A phenylalanine in a loop of the target, a Knr4/Smi1-like domain-containing protein from Hymenobacteraceae (possibly shown as a single domain), sits among aromatic side chains of the starting nanobody. Elsewhere the site offers an acidic stretch flanked by hydrophobic residues and a helix near the C-terminus. All structures and effects on binding described here are inferred by computation, not observed.

Target sequence: MNYKELLKYWTGKELSKFDGDLLSKKGANDDTTQFLSIVGLPKSAAPFLTFGHNEATLNLESIALVYETEEFAHQFLLIIGSEGAGDPFCIDLMNGCQVVVLNHEQEFESTFVNTSVNELFQFLSAYKEFGKEVISLNGEDAFLDSNFTDEQFEKLNYRLKSIDEKAVSEGNFWFYELENLLANREYFLKEN

Starting nanobody: EVQLVESGGGLVQTGDSLRLSCAASGSDLSRLSVAWFRQAPGKQRELVARVRTNGDIKYADFAKVRFTISRDTAKQTVYLQMSSLRPEDTAVYYCAVADIFGSYWGQGTQVTVSS

Here is the predicted structure of the unmutated complex.
Amino acid sequence: MNYKELLKYWTGKELSKFDGDLLSKKGANDDTTQFLSIVGLPKSAAPFLTFGHNEATLNLESIALVYETEEFAHQFLLIIGSEGAGDPFCIDLMNGCQVVVLNHEQEFESTFVNTSVNELFQFLSAYKEFGKEVISLNGEDAFLDSNFTDEQFEKLNYRLKSIDEKAVSEGNFWFYELENLLANREYFLKEN
Amino acid sequence: EVQLVESGGGLVQTGDSLRLSCAASGSDLSRLSVAWFRQAPGKQRELVARVRTNGDIKYADFAKVRFTISRDTAKQTVYLQMSSLRPEDTAVYYCAVADIFGSYWGQGTQVTVSS
């Protein structure tokens, strides 16, 4: 696995590495263990995601432990990060270490994010590159104004589909993030 | 490296006002577009208000009448003054900036509006 190409857009200070022995002990598969211990995940990444940023995430605490739930499957959802409303991102040990996000206020309803942490990392990297390109070519205000071209969006969309097509399928986390990106652009265009 | 810290959230009653603050270090806020976003559990993140580098301001429809974004460049702080708060305003509020090196936001500040 060529980790150098994955690190093109991130510095070591931006990444949190996870304890490989702890991951293995908790039952993570070899690919997940190697990726999170050698590469890690961004401490902070657009769009409003954080990983490995506190004790619960660095200790890979389960949903069952942190939220004191009794559902059996929650013991196998290890917390690695969170999104902007505080919903936890987890690796799902019962489903091949796929990445899910859980609605902590609606009985931990699960939404698929990515097939693995590797694909998640690539998505965060692609999104970072998209944001930098939009600012560089379209202006310093362009990213927060969703002022991106169709060509820039299609480049992002194509790249994400090639990495993890399920993640951008309807009903899943990145599908809604891409839809929100387009909705924000439409909103800004209407109010010229 | 840019660091942002949101503050001023809390538990309030319907009809109350709050002023949120976004303090910045490592960057000059007068040279960046700055936005407030909010996100409630189970919902997508939404723009609340944005101020461009040239001073142009845009509000989301729900915020146009009740909220005011402003910036104090001497204090390197951006504010969101919220009035006539409603239960549907309950969310984590974030300030965000972006430059050619990346996008940045703080930890967020929780606003909870009870009926």

Numbering runs sequentially along each chain rather than following an antibody scheme. The phenylalanine is target F48, and the nanobody framework surrounds it with F37, R45, Y94 and W105. The complementarity-determining regions (CDRs) mainly face target residues I135 to D145 and the region around Y187. Each trial mutates the nanobody and is compared with the parent sequence, the best design up to that point.

## Trial 1

With S33Y and V34A in CDR1 and V97Q in CDR3, predicted affinity decreases sharply. In the parent sequence, S33 rests against target D141, while both valines only graze target L144. The variant cannot be placed reliably on the target, so its contacts are unknown and no single mutation can be blamed. The starting design is retained.

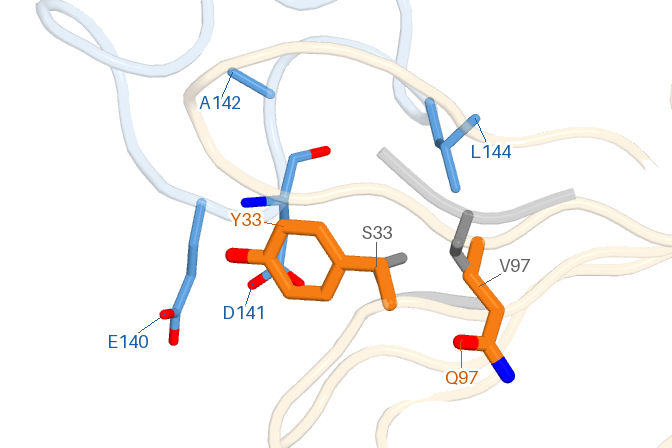
S33Y and V97Q are overlaid on the parent pose near target E140, D141, A142 and L144, with old side chains gray, new ones orange and target residues blue. Only one of the repeated predictions is pictured each time, with dashes for its possible hydrogen bonds; the text counts only contacts that most of the models share.

## Trial 2

Combining T53V in CDR2 with I100V and S103D in CDR3 decreases predicted affinity. T53 hydrogen-bonds to target E140 and D141, and valine lacks its hydroxyl. I100 and S103 lie against target I135 and F143, hydrophobic partners that may suit a shorter or charged side chain less well. These remain possibilities, since the variant's position is uncertain. None of the mutations is kept.

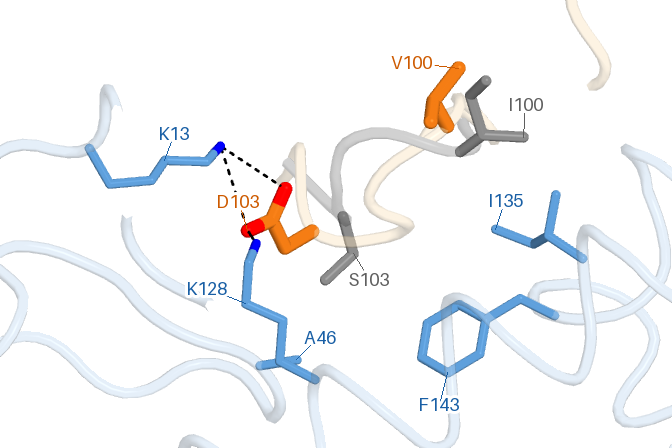
S103D and I100V are shown with target K13, A46, K128, I135 and F143.

## Trial 3

For S33Y and V34A together with S103P in CDR3, predicted affinity increases. Where serine met only target D141, Y33 extends along D141, L144 and D145, hydrogen-bonding to D145 and the L144 backbone. Tyrosine plausibly suits this mixed surface by offering both a broad ring and a hydroxyl. P103 adds target L144 to the existing F143 contact, while A34 has no lasting partner.

Nanobody I57 also gains a backbone hydrogen bond to target N192, and I100 reaches target E140. In exchange, R45 and T53 lose hydrogen bonds to the target's P47 backbone and E140, respectively, and A96 leaves target F48. All three mutations enter the parent sequence and share the credit.

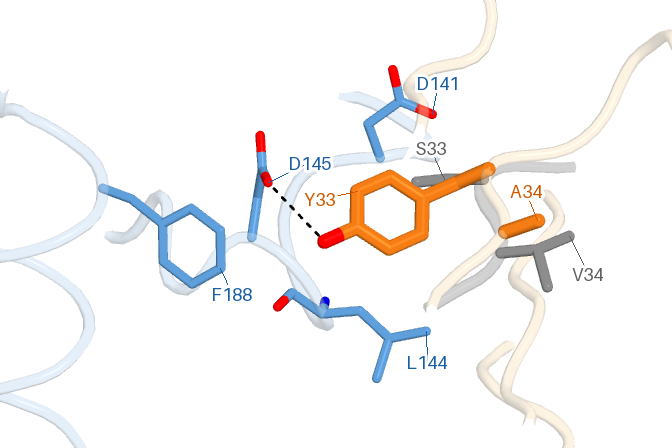
S33Y and V34A are shown beside target D141, L144, D145 and F188.

## Trial 4

The CDR2 mutations R50K, T53V and I57L produce a large decrease in predicted affinity, and no dependable model of the complex emerges. R50 forms a salt bridge with target D145, which lysine might reproduce poorly despite its matching charge. Valine again removes the T53 hydroxyl near target D141. I57 bonds to target N192 through its backbone, which leucine retains. The set is discarded.

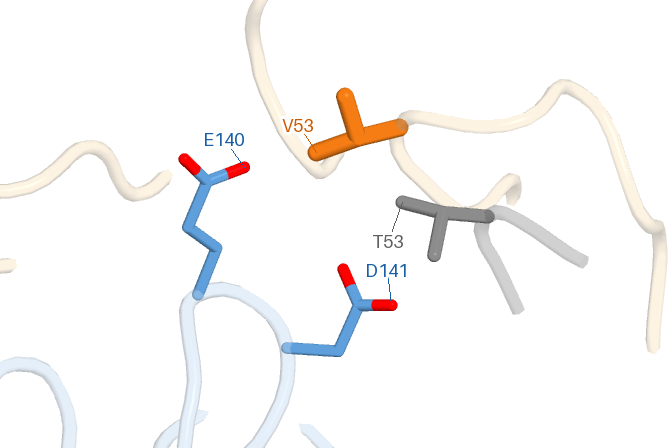
T53V is shown next to target E140 and D141.

## Trial 5

On its own, V97Q increases predicted affinity. Glutamine, like valine, only brushes target L144, and nanobody I57 and Y59 lose backbone hydrogen bonds to target N192, so the contacts do not explain the gain. V97Q joins the parent sequence. The variant differs from that of trial 1 only by P103, suggesting that the proline matters in this combination.

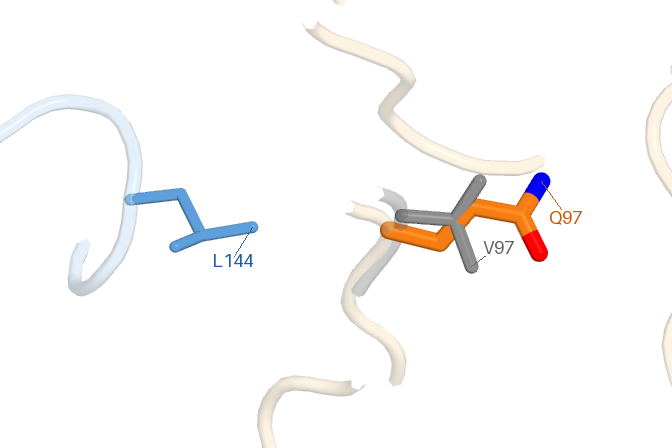
V97Q is shown with target L144.

## Trial 6

Predicted affinity decreases strongly with R52Y and I57L in CDR2 and G102D in CDR3. Tyrosine cannot form the salt bridge that R52 makes with target D145, while I57 and G102 have only marginal contact with target N192 and I135. Aspartate could restrict a flexible glycine position and adds charge near a hydrophobic residue. With the variant's placement unresolved, the cause stays open. The parent sequence stands.

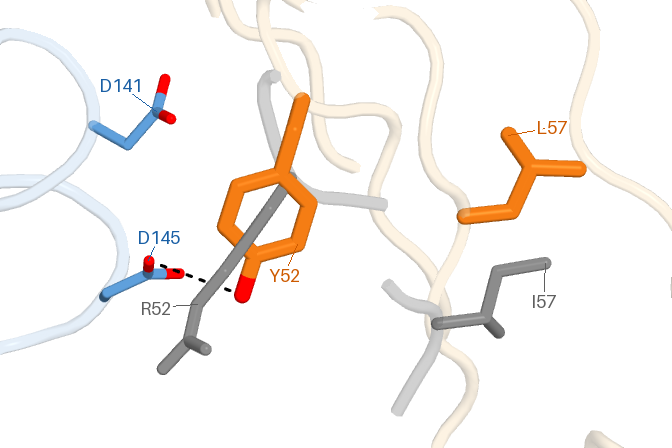
R52Y and I57L are shown with target D141 and D145.

## Trial 7

R52N and I57F in CDR2, combined with A96T in CDR3, increase predicted affinity. N52 gives up the salt bridge to target D145 and merely skims D141, so that bridge appears dispensable here and need not explain trial 6. F57 stays at the fringe of target N192. Whereas A96 touched target L144, the larger T96 contacts target F48, perhaps filling out the cluster around that ring.

Nanobody R45 gains a hydrogen bond to target Y127, and L47 loses contact with target Y187. All three mutations are carried forward, with their separate contributions unresolved.

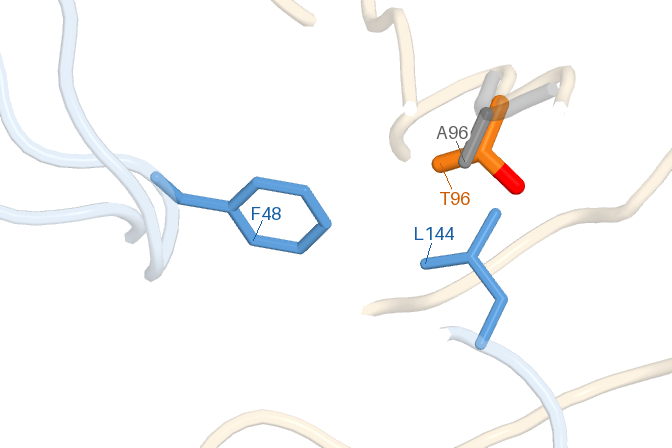
A96T is shown with target F48 and L144.

## Trial 8

Introducing F57Y in CDR2 with A98P and D99P in CDR3 greatly decreases predicted affinity. P98 settles against target L144, which alanine only grazed, but Y57 and P99 lose their predecessors' faint contacts. Nanobody F101 now meets target K128 and G131, while the nanobody's F37, R45 and I100 lose their links to target L144, Y127 and E140, respectively. Consecutive prolines may reshape CDR3 at a cost that the new contacts cannot repay. The mutations are dropped.

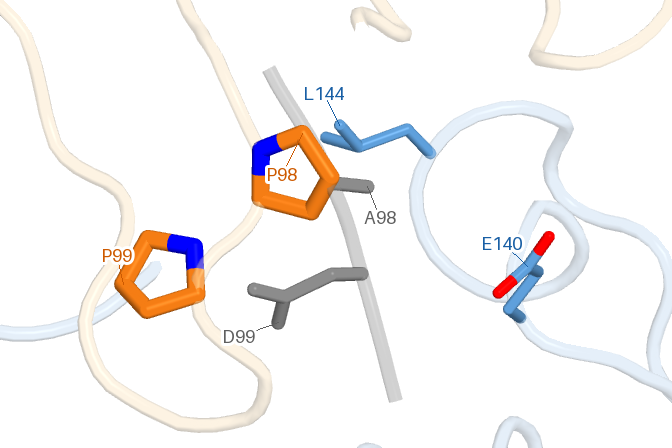
A98P and D99P are shown near target E140 and L144.

## Trial 9

The single CDR3 mutation P103E causes a large decrease in predicted affinity. Proline contacts both F143 and L144 of the target, whereas glutamate keeps only F143. Nanobody N52 gains contact with target D141, but R45 loses its hydrogen bond to target Y127. This hydrophobic patch probably suits a compact, rigid ring better than a flexible, charged side chain. P103 stays.

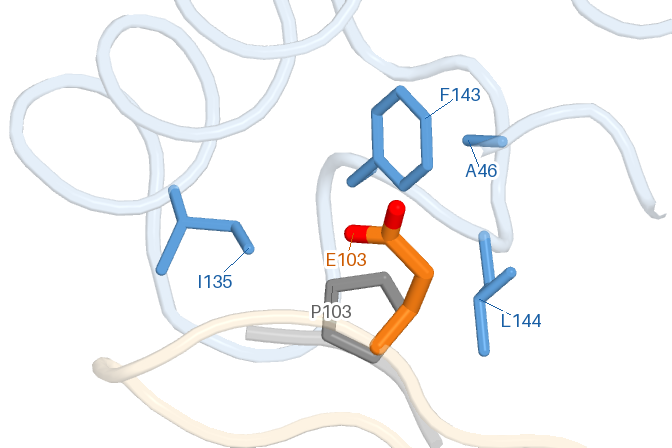
P103E is shown among target A46, I135, F143 and L144.

## Trial 10

With N52K in CDR2 and A98H and P103Y in CDR3, predicted affinity decreases steeply, leaving no trustworthy binding geometry. N52 and A98 make only light contact with the target, at D141 and at E140 and L144, respectively. Larger side chains at 98 and 103 could crowd the target's F143 and L144, and tyrosine also removes proline's backbone restraint. The parent sequence is unchanged.

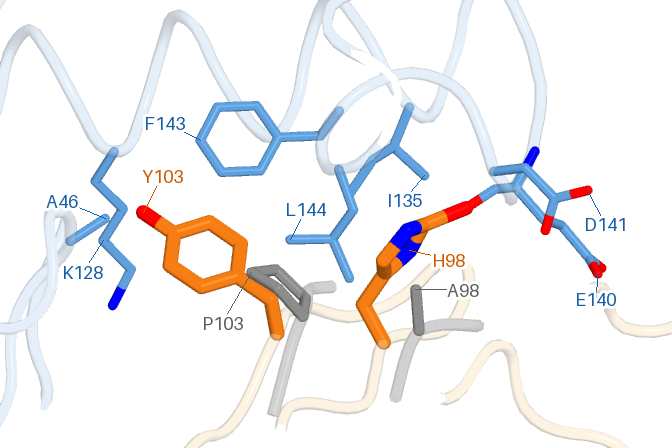
P103Y and A98H are shown with target residues including I135, E140, D141, F143 and L144.

## Trial 11

D99L alone, in CDR3, decreases predicted affinity substantially. Aspartate lies at the edge of target I135 and E140, and leucine keeps only the slight I135 contact. Nanobody I100 loses its side-chain contact with target E140, although N52 and F101 gain contacts with target D141 and K132. D99 may help shape the loop, a role that its sparse contacts would not reveal. It is retained.

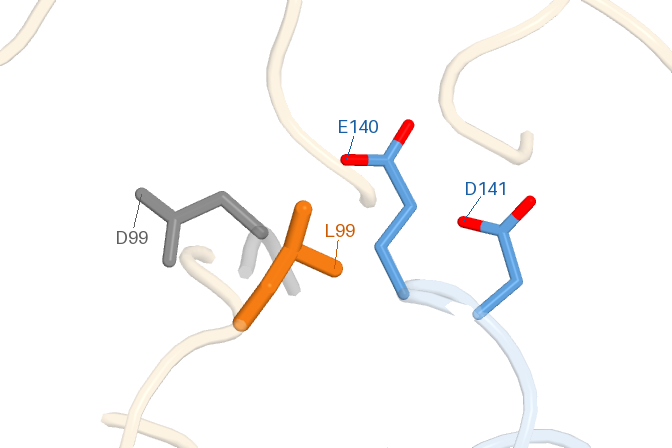
D99L is shown near target E140 and D141.

## Trial 12

A large decrease in predicted affinity follows Y33K in CDR1 with R50F and K58L in CDR2. All three replace well-connected residues: Y33 and R50 both engage target D145, while K58 lies along target Y187, F188 and N192 and hydrogen-bonds to the K190 backbone. Neither phenylalanine nor leucine can supply those polar interactions. The variant lacks a credible bound model and is set aside.

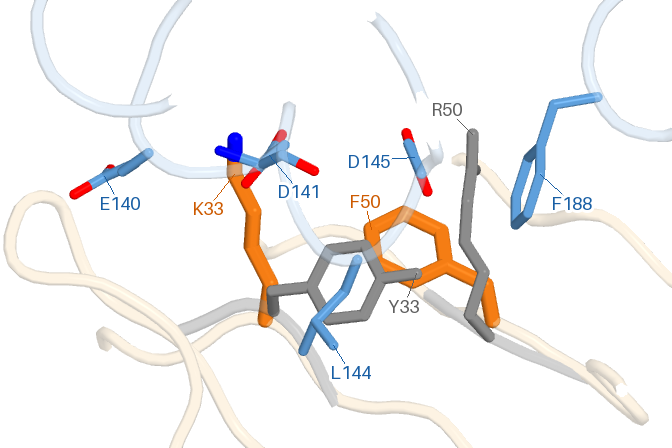
Y33K and R50F are overlaid on the parent pose near target E140, D141, L144, D145 and F188.

## Trial 13

F57R in CDR2 decreases predicted affinity by a wide margin. Phenylalanine has only a glancing contact with target N192, and arginine finds no stable partner. Nanobody Q39 gains a hydrogen bond to the target G84 backbone. These small changes do not account for so large an effect. F57 remains.

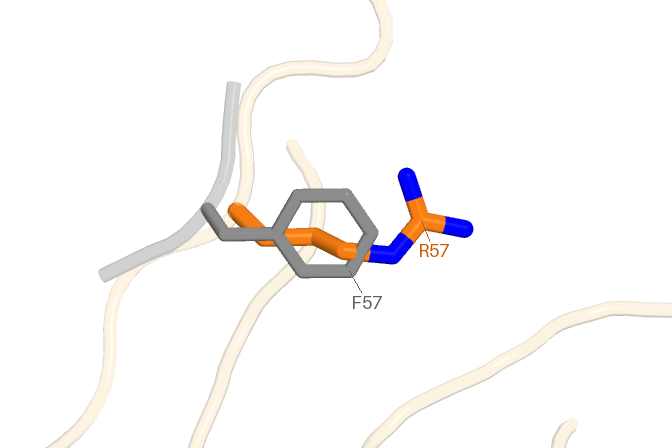
F57R is shown with no target residue close enough to be drawn.

## Trial 14

When Y33V in CDR1 accompanies Q97R and D99E in CDR3, predicted affinity decreases markedly. Valine lacks the reach and hydroxyl that Y33 uses at target L144 and D145. Q97 and D99 have little direct contact to lose, though their replacements could disturb the loop. The complex is too uncertain to separate these explanations, and nothing is carried forward.

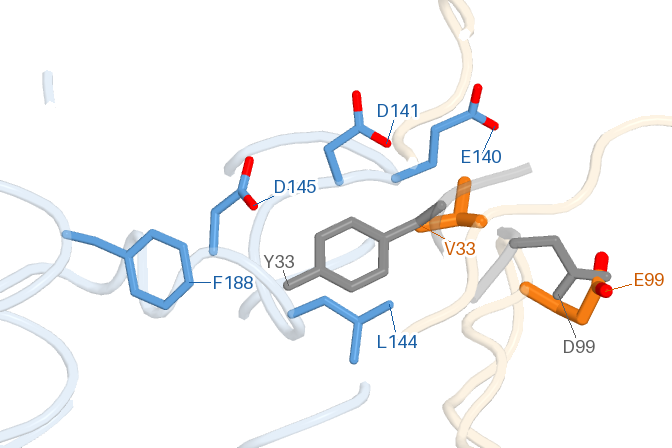
Y33V and D99E are shown with target E140, D141, L144, D145 and F188.

## Trial 15

The combination of F57T and K58Y in CDR2 with I100V in CDR3 sharply decreases predicted affinity. It removes the peripheral F57 ring, the lysine that bonds to the target K190 backbone, and part of the I100 side chain lying against target E140. What takes over these contacts is unknown, because the variant has no well-defined placement. The parent sequence is kept.

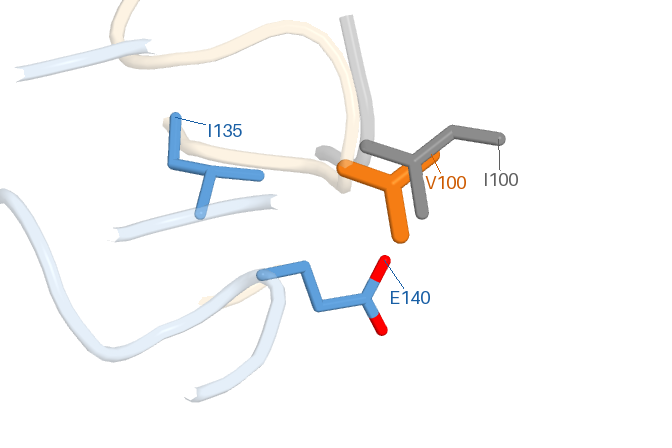
I100V is overlaid on the parent pose beside target I135 and E140.

## Trial 16

Y33S, F57L and I100S, one in each CDR, bring a steep decrease in predicted affinity. S33 hydrogen-bonds to target D141 but loses tyrosine's interactions with L144 and D145. L57 makes no persistent contact, and S100 leaves target E140 for slight contacts with K132 and I135. Nanobody F37 and P103 also lose target L144, and R45 loses target Y127. The smaller side chains appear to loosen the interface, and the set is not adopted.

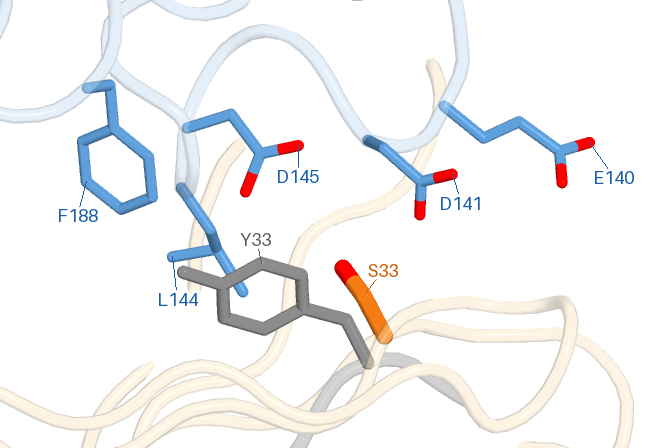
Y33S is shown with target E140, D141, L144, D145 and F188.

## Trial 17

Predicted affinity decreases greatly for R50H in CDR2 with I100N and P103F in CDR3. Histidine is shorter than arginine and usually neutral, making it an unlikely substitute in the salt bridge to target D145. Asparagine makes position 100 polar, and phenylalanine may be too bulky beside target F143 and L144. No reliable complex is available to check these ideas. The mutations are discarded.

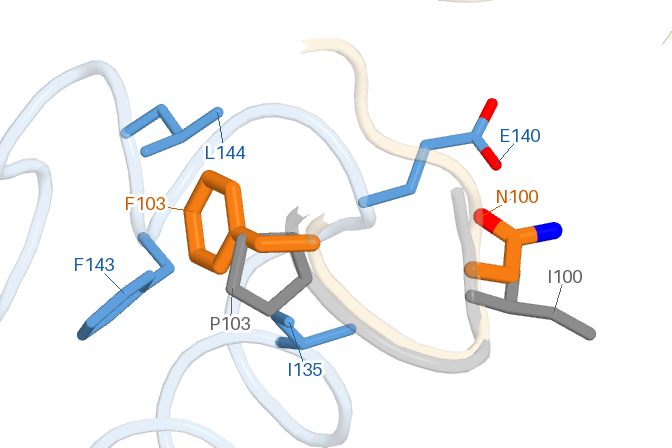
P103F and I100N are overlaid on the parent pose near target I135, E140, F143 and L144.

## Trial 18

Reverting CDR1 with A34V leaves predicted affinity essentially unchanged. Neither side chain maintains contact with the target, which suggests that Y33 and P103 account for more of the gain in trial 3. A34 stays in the parent sequence.

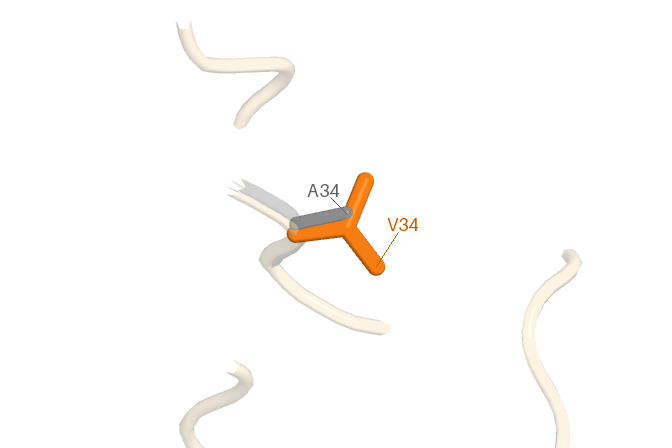
A34V is shown with no target residue near enough to appear.

## Final design and target preferences

The best design is that of trial 7, carrying S33Y, V34A, R52N, I57F, A96T, V97Q and S103P. Its predicted affinity is far higher than that of the starting nanobody, and its interface is modelled with moderate confidence.

Final nanobody: EVQLVESGGGLVQTGDSLRLSCAASGSDLSRLYAAWFRQAPGKQRELVARVNTNGDFKYADFAKVRFTISRDTAKQTVYLQMSSLRPEDTAVYYCTQADIFGPYWGQGTQVTVSS

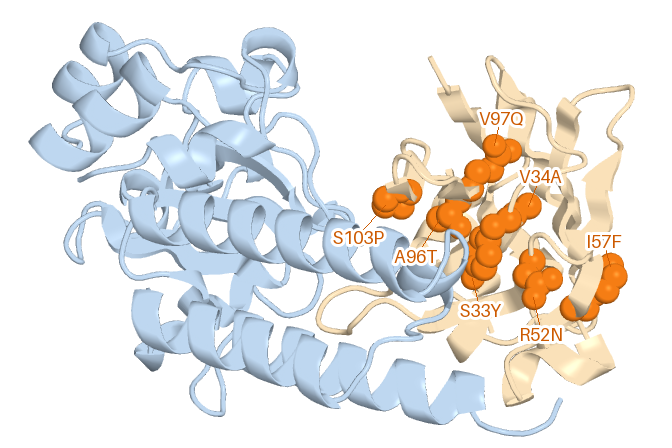
The final complex shows the target in pale blue, the nanobody in pale orange and side chains that differ from the start as orange spheres.

The predictions favor a nanobody that encloses target F48 with the aromatic F37, Y94 and W105, joined by T96 and R45, which also forms a salt bridge with target E177. Nanobody Q39 and P41 engage the target's E83 to A85 segment. These framework residues are never mutated, so their importance is inferred from contacts alone.

At target E140 to D145, the favored arrangement pairs hydrogen bonding with hydrophobic contact: tyrosine at nanobody position 33, arginine at 50 to meet D145, threonine at 53 beside D141, isoleucine at 100 against E140, and proline at 103 against F143 and L144. Nanobody K58 supplies a long side chain with a polar tip beside target Y187 to N192. Support for R50, T53, K58 and I100 is less direct, since they are only mutated in combination.

Single mutations favor glutamine over valine at nanobody position 97 and argue against glutamate at 103, leucine at 99 and arginine at 57, while position 34 accepts alanine or valine. The predictions therefore favor preserving the fit around the target's acidic stretch, with caution even at positions that make little contact.